The target is the bacterial ribosomal RNA large subunit methyltransferase E: MSSKMGDRTYRHDVFYKNAKKNNFASRAIYKIDEIDQRFKLFARGDRVLDLGAAPGSWTQYALAAVGPTGRVVGIDLLPLKISLPGYGEFIQGDIREVSVETLVGSGGEPFDVVVSDMAPNTTGVKFTDASRSAALVVCALEMTDRLLKPGGKFVAKIFQGVDFDDALMMLKSRFVRFKVVKPESSRQESKEVYLVAWEHRPEPLPMA

The starting design is a 74-residue helical minibinder: MSEYDRLLARARAVTDFDEAVILLLRMFRLKRRGEVTREQRREFARAMRRRYENAPNPQQAMTILRQIAYILRR

Predicted structure:
Amino acid sequence: MSSKMGDRTYRHDVFYKNAKKNNFASRAIYKIDEIDQRFKLFARGDRVLDLGAAPGSWTQYALAAVGPTGRVVGIDLLPLKISLPGYGEFIQGDIREVSVETLVGSGGEPFDVVVSDMAPNTTGVKFTDASRSAALVVCALEMTDRLLKPGGKFVAKIFQGVDFDDALMMLKSRFVRFKVVKPESSRQESKEVYLVAWEHRPEPLPMA
Amino acid sequence: MSEYDRLLARARAVTDFDEAVILLLRMFRLKRRGEVTREQRREFARAMRRRYENAPNPQQAMTILRQIAYILRR
């Protein structure tokens, strides 16, 4: 990646061209690009945790954005479909079961940005899907309590529906600012939105 | 039957981790709205602890126990 990849406009153009050429099967790169353009999500040198990283669009975007002075760690149940540079790492695993030590690795530094594009497997029962989506967000937020720097940023996919408002209130307790975002690249009939949050205020860990 | 009573009954029977997380989230809503007493929160917490205190996956157990602690906090 060239040193220009820190430039958000140049990064945008490169990923649009690559998405067309490589058929990044996902409109997912357009979603993270839109969020990054609107909210300045990634900066050079950032340490990024990518929850639900497979097949790799968000990981690839983040790697380009943070550059070799940064780091991207991805985790997913599914295998990654891209190759990673030396400052990228992927763990095939379950976020519900992975240890903090595994994610921070040697060095032990927390992350500047946590992103999550996780969704449950859809069952066609929208109530169940909405609740399971909210549960994934709760798990992601629990990870931010331990893994996201004070002042850090958070993005998570969530399905609108039952339990959405309660997950949002849990997010509000942890961040000074937030927005609920429907990306232009999302299908209009989809209930997915993205919670975008800034200025992490870690919850104090409860004492015994 | 109150929402608290339904949540407590489900907490005593829950086996699915995602469901347990949702029960905790909904109890947190009731706490935030002032719709449950401190003693009700303690009883719910005991039910959830019994289900997860010695769970074989320590990260799942920790998530549940930490969420219980938030529910019991003022």
């Amino acid at each position: 990646m060239s040193s220009k990849m820190g430039d958000r406009t140049y990064r945008h153009d490169v990923f649009y061209k690559n998405a067309k050429k490589n058929n990044f099967a996902s409109r997912a790169i357009y979603k993270i690009d839109e969020i990054d353009q609107r909210f300045k999500l990634f900066a050079r040198g950032d340490r990024v945790l990518d929850l639900g990283a497979a097949p790799g669009s968000w990981t690839q975007y983040a790697l380009a954005a943070v550059g070799p002075t940064g780091r991207v760690v991805g985790i997913d149940l599914l295998p990654l479909k891209i190759s990673l540079p030396g400052y990228g790492e992927f763990i095939q695993g379950d976020i519900r079961e992975v240890s903090v030590e595994t994610l921070v690795g040697s060095g032990g530094e927390p992350f500047d940005v946590v992103v999550s594009d996780m969704a449950p497997n859809t069952t066609g029962v929208k109530f169940t899907d909405a609740s399971r989506s909210a549960a994934l967000v709760v798990c992601a937020l629990e990870m931010t309590d331990r893994l996201l720097k004070p002042g850090g940023k958070f993005v998570a996919k969530i399905f609108q529906g039952v339990d959405f408002d309660d997950a949002l209130m849990m997010l509000k307790s942890r961040f000074v600012r937030f927005k609920v975002v429907k990306p232009e690249s999302s299908r209009q009939e989809s209930k997915e939105v993205y919670l975008v949050a800034w200025e992490h205020r870690p919850e104090p860990l409860p004492m015994a | 039957m109150s929402e608290y009573d339904r949540l407590l009954a489900r907490a005593r029977a829950v086996t699915d981790f995602d469901e347990a997380v949702i029960l905790l989230l909904r109890m947190f809503r009731l706490k935030r709205r002032g719709e449950v007493t401190r003693e009700q929160r303690r009883e719910f917490a005991r039910a959830m602890r019994r289900r997860y205190e010695n769970a074989p996956n320590p990260q799942q157990a920790m998530t549940i126990l930490r969420q219980i602690a938030y529910i019991l906090r003022r």

The site is a largely helical face of the target. Ala135, Val138, Cys139 and Met170 form a nonpolar patch, with Arg96 and Arg132 on one side and the acidic Glu142, Asp145, Asp163 and Asp166 around it. The binder's helix 2 lies across this patch, while its helix 4 runs from the target loop at Glu97 toward Glu203 and Pro206. All structures and outcomes here are predictions from a structural model, plausible but not verified by experiment.

Trial 1, F17Y/R73V, ranks far lower than the starting design, and the model finds no reliable placement for it. Binder Phe17 rests against target Arg96 and Cys139, where an added hydroxyl may be hard to accommodate. Valine at 73 cannot keep the salt bridge to target Glu203. Either substitution could be responsible.

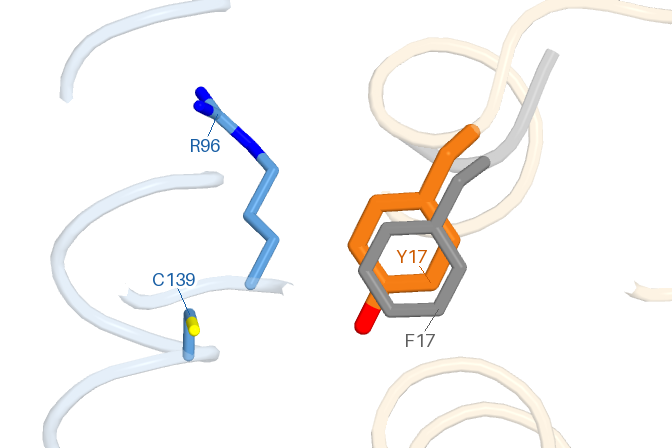
F17Y beside target Arg96 and Cys139, with the old side chain in gray, the new one in orange and target residues in blue. Dashes in these pictures mark polar contacts in a single prediction; the text goes by what most predictions agree on, which may be fewer bonds.

Trial 2, D16E/I22M, is far inferior by the score and leaves the binding mode uncertain. Binder Asp16 pairs with target Arg132, and Ile22 fits against target Ser131, Ala134, Ala135 and Asp163. Both replacements keep the chemical class but are longer and more flexible, so shape may matter at one or both positions.

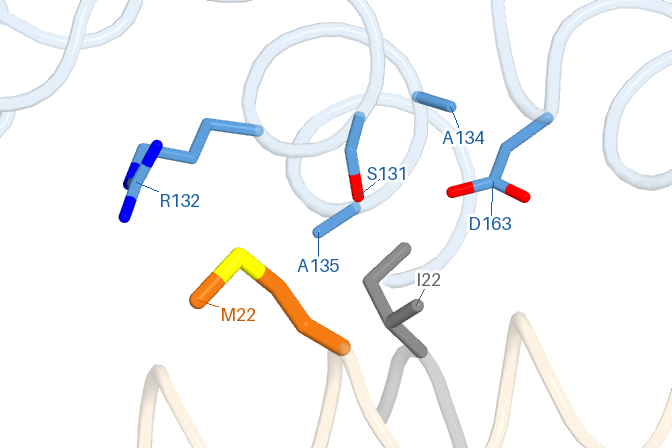
I22M with target Ser131, Arg132, Ala134, Ala135 and Asp163.

In trial 3, D16N/L25A is predicted to weaken binding greatly, again without a dependable pose. Asparagine removes the charge facing target Arg132. Alanine removes most of the side chain that covers target Val138, Asp166 and Met170, probably leaving a gap.

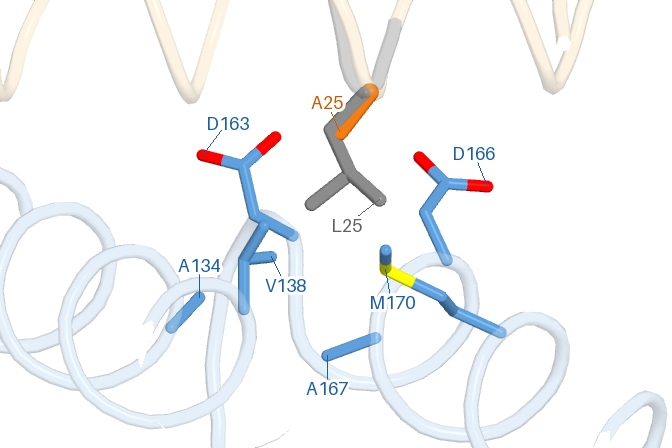
L25A laid onto the earlier design's pose, near target Val138, Asp166 and Met170.

Trial 4, D16E/D18R, ranks much lower and cannot be placed with confidence. Binder Asp18 forms salt bridges with target Arg96 and Arg132, so an arginine here would plausibly be repelled. D16E has now appeared in two poor variants, though never alone.

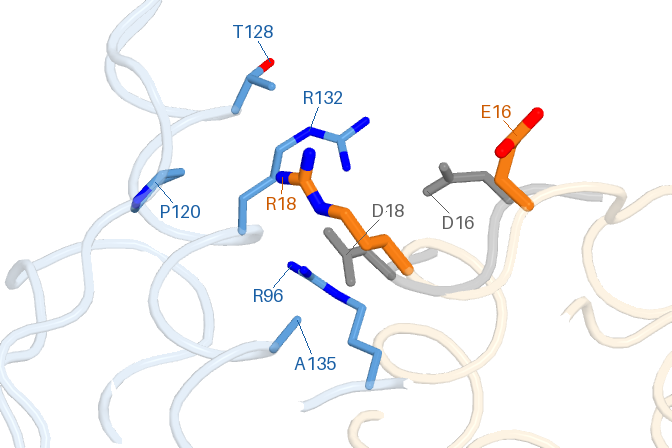
D18R and D16E laid onto the earlier design's pose, near target Arg96, Arg132 and Ala135.

Trial 5, V21I/N57S, is superior by the score and becomes the running best. Binder Ile21 contacts target Ala135 and Val138 as valine did, and its extra carbon may fill the space better. Ser57 only grazes target Arg96 and Glu97, whereas asparagine lay against Glu97, and binder Arg66 loses its salt bridge to target Asp145. The contacts offer no clear cause for the gain.

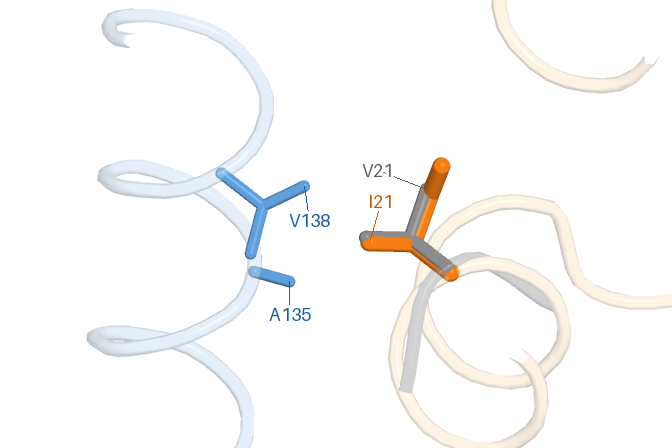
V21I against target Ala135 and Val138.

Trial 6 makes the single substitution Q67M, which is predicted to strengthen binding and is carried forward. In the running best, binder Gln67 hardly reaches target Glu142 and Met170. Methionine settles against target Val138 and Met170, so the likely benefit is that a poorly used amide gives way to a flexible hydrophobic chain on the nonpolar patch. Binder Arg29 also gains a salt bridge to target Asp163 and Arg66 recovers Asp145, although Asp18 and Ile22 lose some packing around target Ala135.

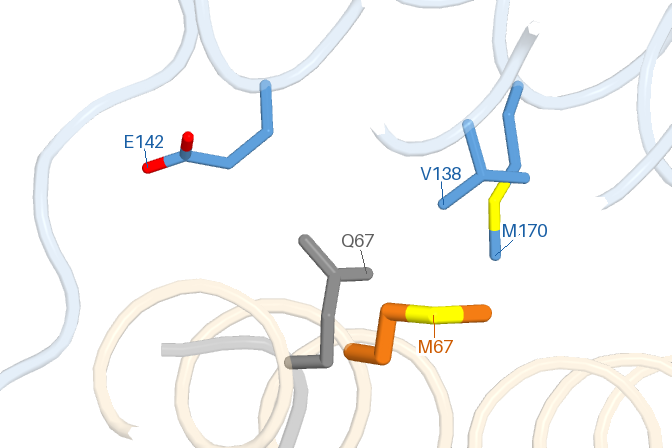
Q67M with target Val138, Glu142 and Met170.

With L25Q alone, trial 7 ranks far below the running best and yields no trustworthy complex. Binder Leu25 sits among target Ala134, Val138, Asp166 and Met170. Glutamine is of similar size, which suggests that the problem is burying a polar amide against this mostly nonpolar surface.

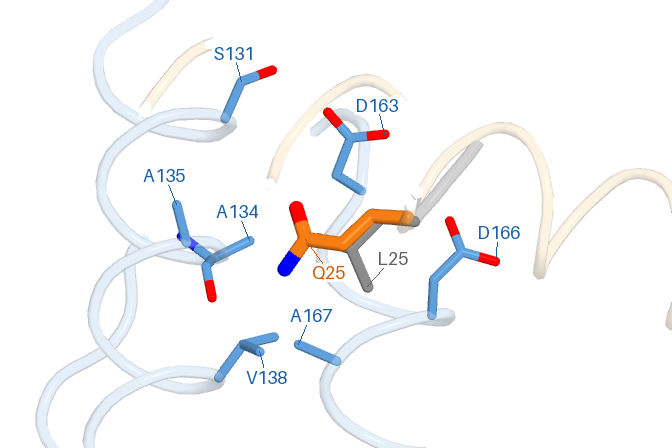
L25Q laid onto the earlier design's pose, near target Ala134, Val138 and Asp166.

Trial 8, R26Y/R73K, is much inferior by the score, and the binder moves to a different pose. Its Arg26 had a hydrogen bond to target Ser131 and a salt bridge to Asp163; Tyr26 merely brushes target Arg44, Ala64 and Pro68. Lys73 finds no lasting partner, whereas arginine paired with target Glu203. Losing one or both of these charge pairs may unseat the binder.

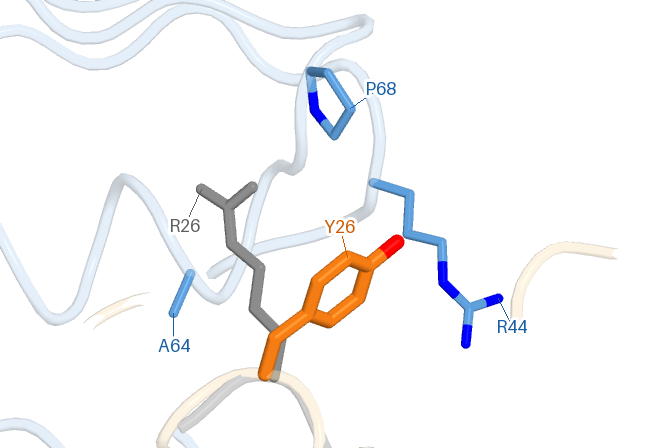
R26Y with the old binder laid onto the new pose, near target Arg44, Ala64 and Pro68.

Trial 9, L25H/L65F, is expected to weaken binding severely, and its pose is unresolved. Binder Leu65 makes only glancing contact with target Pro206, while histidine puts a polar ring where Leu25 covered target Val138 and Met170. The result fits a need for a hydrophobic residue at 25, though L65F may contribute.

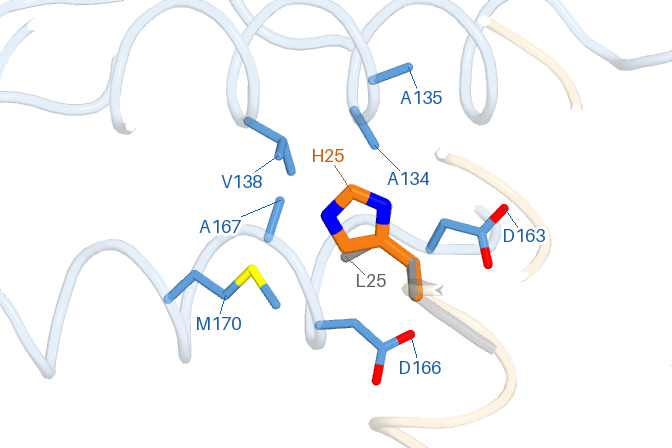
L25H laid onto the earlier design's pose, near target Val138, Asp166 and Met170.

In trial 10, E19L/I22L ranks far lower. Binder Glu19 had a salt bridge to target Lys126 and lay against Phe127, but Leu19 holds no contact. Leu22 keeps target Ser131 and trades Phe127 for Asp163, and binder Tyr70 loses a hydrogen bond to target Ser173. The lost charge pair and the altered branching at 22 are both plausible causes.

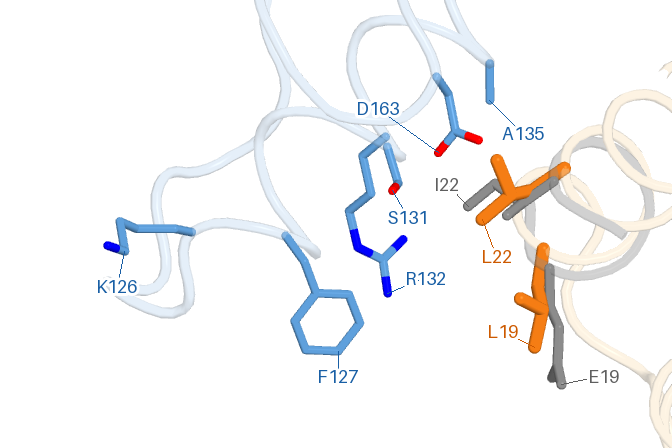
I22L and E19L with target Lys126, Phe127, Ser131 and Asp163.

Trial 11, D18Y/L65Y, ranks higher, and both substitutions enter the running best. Binder Asp18 had a salt bridge to target Arg96. Tyr18 gives that up but lies against Arg96 and reaches target Ala135, Leu136 and Cys139, so a ring covering nonpolar surface seems to be worth more here than the charge. Binder Ser57 also gains a hydrogen bond to the backbone of target Arg96. Tyr65 has no persistent target contact, where leucine just reached Pro206. This points toward Tyr18, although no variant separates the two.

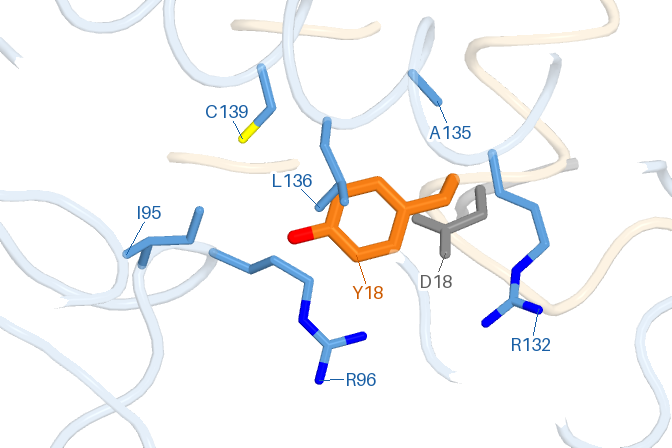
D18Y with target Arg96, Ala135, Leu136 and Cys139.

For trial 12, R29Y/M62Y, the prediction is much weaker binding. Binder Arg29 bridges target Asp163 and Asp166, whereas Tyr29 only leans on Asp166. Tyr62 extends methionine's contact with target Arg146 to Glu142 and Leu205. The lost salt bridges are the likelier cause, and the wider contact at 62 does not rescue the variant.

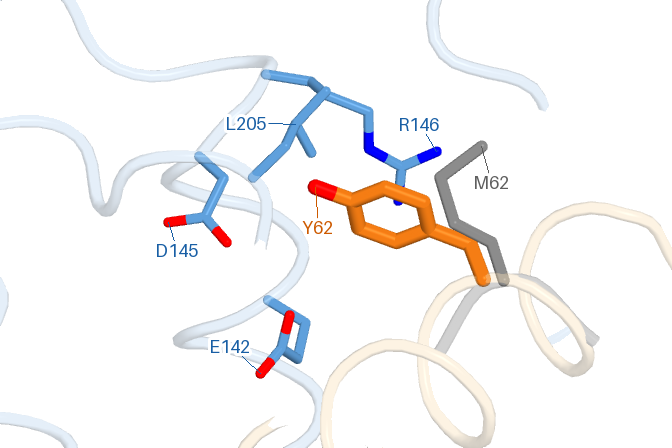
M62Y with target Glu142, Asp145, Arg146 and Leu205.

Trial 13, R6Q/M62F, ranks about level with the running best and is not kept. Binder position 6, in helix 1, stays clear of the target with either residue. Phe62 retains target Arg146 and adds Leu205, while small contacts are gained and lost elsewhere. Phenylalanine appears tolerated at 62, with no evident benefit.

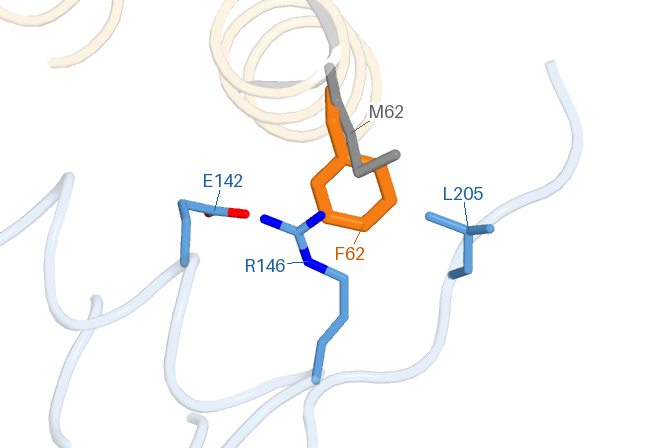
M62F with target Glu142, Arg146 and Leu205.

Trial 14, M62F/T63I, is superior by the score and becomes the running best. Binder Phe62 lies against target Arg146 as methionine did, and Ile63 against target Glu142 as threonine did. Nearby, binder Ile21 now reaches target Cys139, and Gln59 gains a hydrogen bond to the backbone of target Ile95. Since M62F made little difference in trial 13, the gain probably involves T63I, alone or together with Phe62. Isoleucine may seat helix 4 more snugly along the nonpolar stem of Glu142.

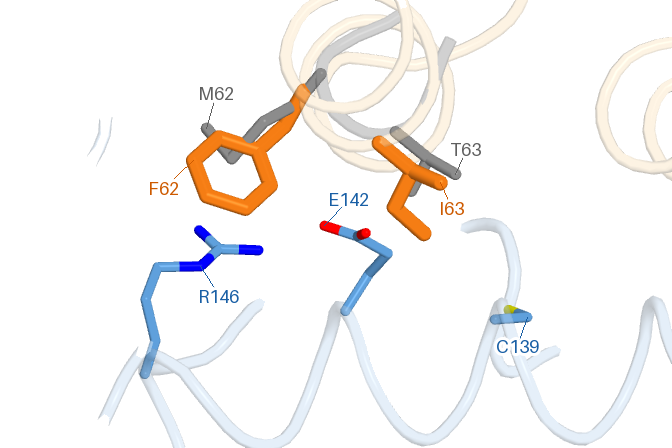
M62F and T63I with target Cys139, Glu142 and Arg146.

Trial 15, L25M/A69Q, leaves the score essentially unchanged and is set aside. Binder Met25 keeps leucine's contacts with target Val138, Asp166 and Ala167 but loses Met170. Gln69 is in looser contact with target Pro206 than alanine was. Among the replacements tried at 25, only this large hydrophobic one belongs to a variant that holds its rank.

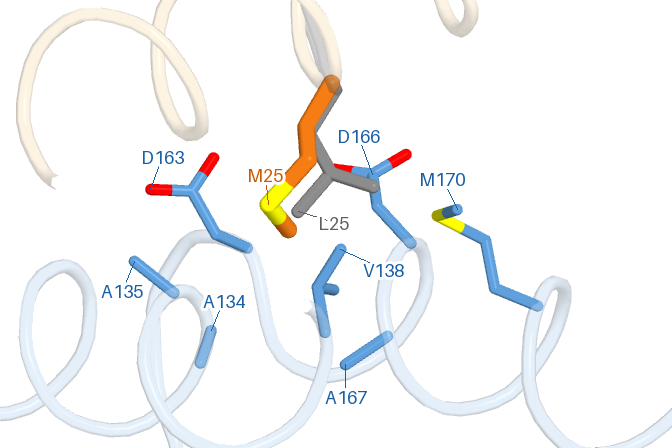
L25M with target Val138, Asp166, Ala167 and Met170.

Trial 16, S57K/Y70D, is predicted to weaken binding. Binder Tyr70 makes hydrogen bonds to target Glu142 and Arg174 and covers Met170; Asp70 loses all this and puts a negative charge beside Glu142. Lys57 gains a salt bridge to target Glu97, but gives up serine's backbone hydrogen bond to Arg96 and approaches that residue's positive charge. Binder Gln59 also loses its backbone bonds to this target loop. Repulsion and lost hydrogen bonds at either position could account for the drop.

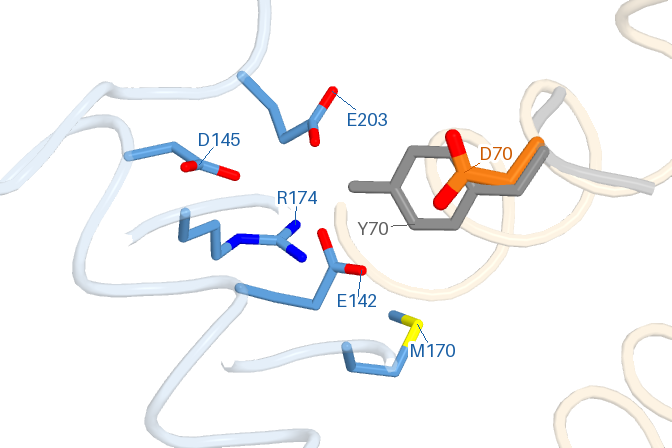
Y70D with target Glu142, Asp145, Met170, Arg174 and Glu203.

Trial 17, R26K/F62D, is far inferior by the score. Binder Lys26 keeps the salt bridge to target Asp163 but lacks arginine's hydrogen bond to Ser131. Asp62 replaces packing on target Arg146 with a salt bridge, while binder Gln59 loses its hydrogen bond to Arg146 and Arg66 comes close to that like charge. Matching charges are evidently not enough here; the arginine's hydrogen bond, the ring's packing or both may matter more.

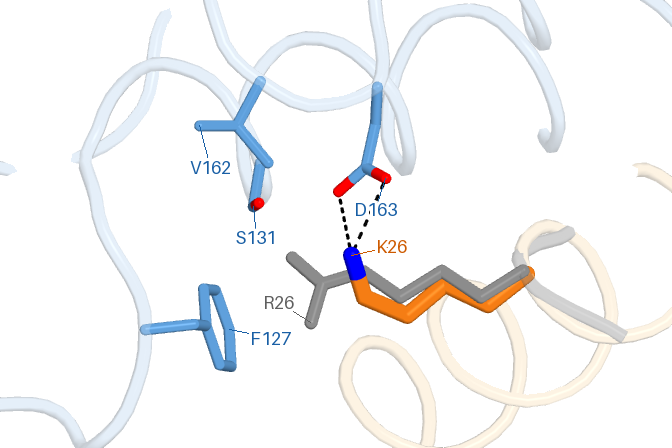
R26K with target Phe127, Ser131, Val162 and Asp163.

The best design overall is that of trial 14, carrying D18Y/V21I/N57S/M62F/T63I/L65Y/Q67M. It ranks far higher than the start, and its interface is predicted with confidence.

Its sequence is: MSEYDRLLARARAVTDFYEAIILLLRMFRLKRRGEVTREQRREFARAMRRRYENAPSPQQAFIIYRMIAYILRR

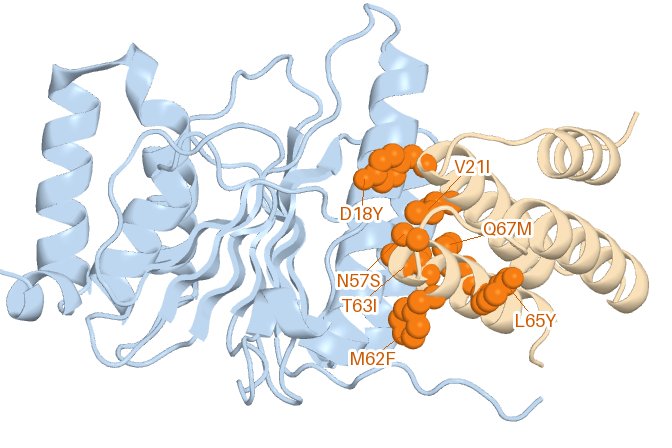
The final complex, with the target in pale blue, the binder in pale orange and the side chains that differ from the start as orange spheres.

The predictions favor a binder that covers the target's Ala135, Val138, Cys139 and Met170 with hydrophobic side chains: aromatic rings at binder positions 17 and 18, isoleucine at 21 and 22, leucine or methionine at 25, and methionine at 67. The evidence is firmest at 25 and 67, the only positions changed alone. Along helix 4, they favor phenylalanine at 62 with isoleucine at 63, against target Arg146 and Glu142, and tyrosine at 70 between target Glu142, Met170 and Arg174.

Around this core, the best-ranked design keeps binder Arg26, Arg29 and Arg32 facing target Asp163 and Asp166, Arg66 facing Glu142 and Asp145, Arg73 facing Glu203, and Asp16 facing Arg132. Binder Ser57 and Gln59 hold the backbone of the target loop from Ile95 to Val98. The predictions argue against small or polar residues at 25 and, less directly because those substitutions came in pairs, against replacing Asp16, Glu19, Ile22 or the arginines at 26, 29 and 73. They also disfavor like charges beside target Arg96 or Glu142, and trading packing or hydrogen bonds for a new salt bridge.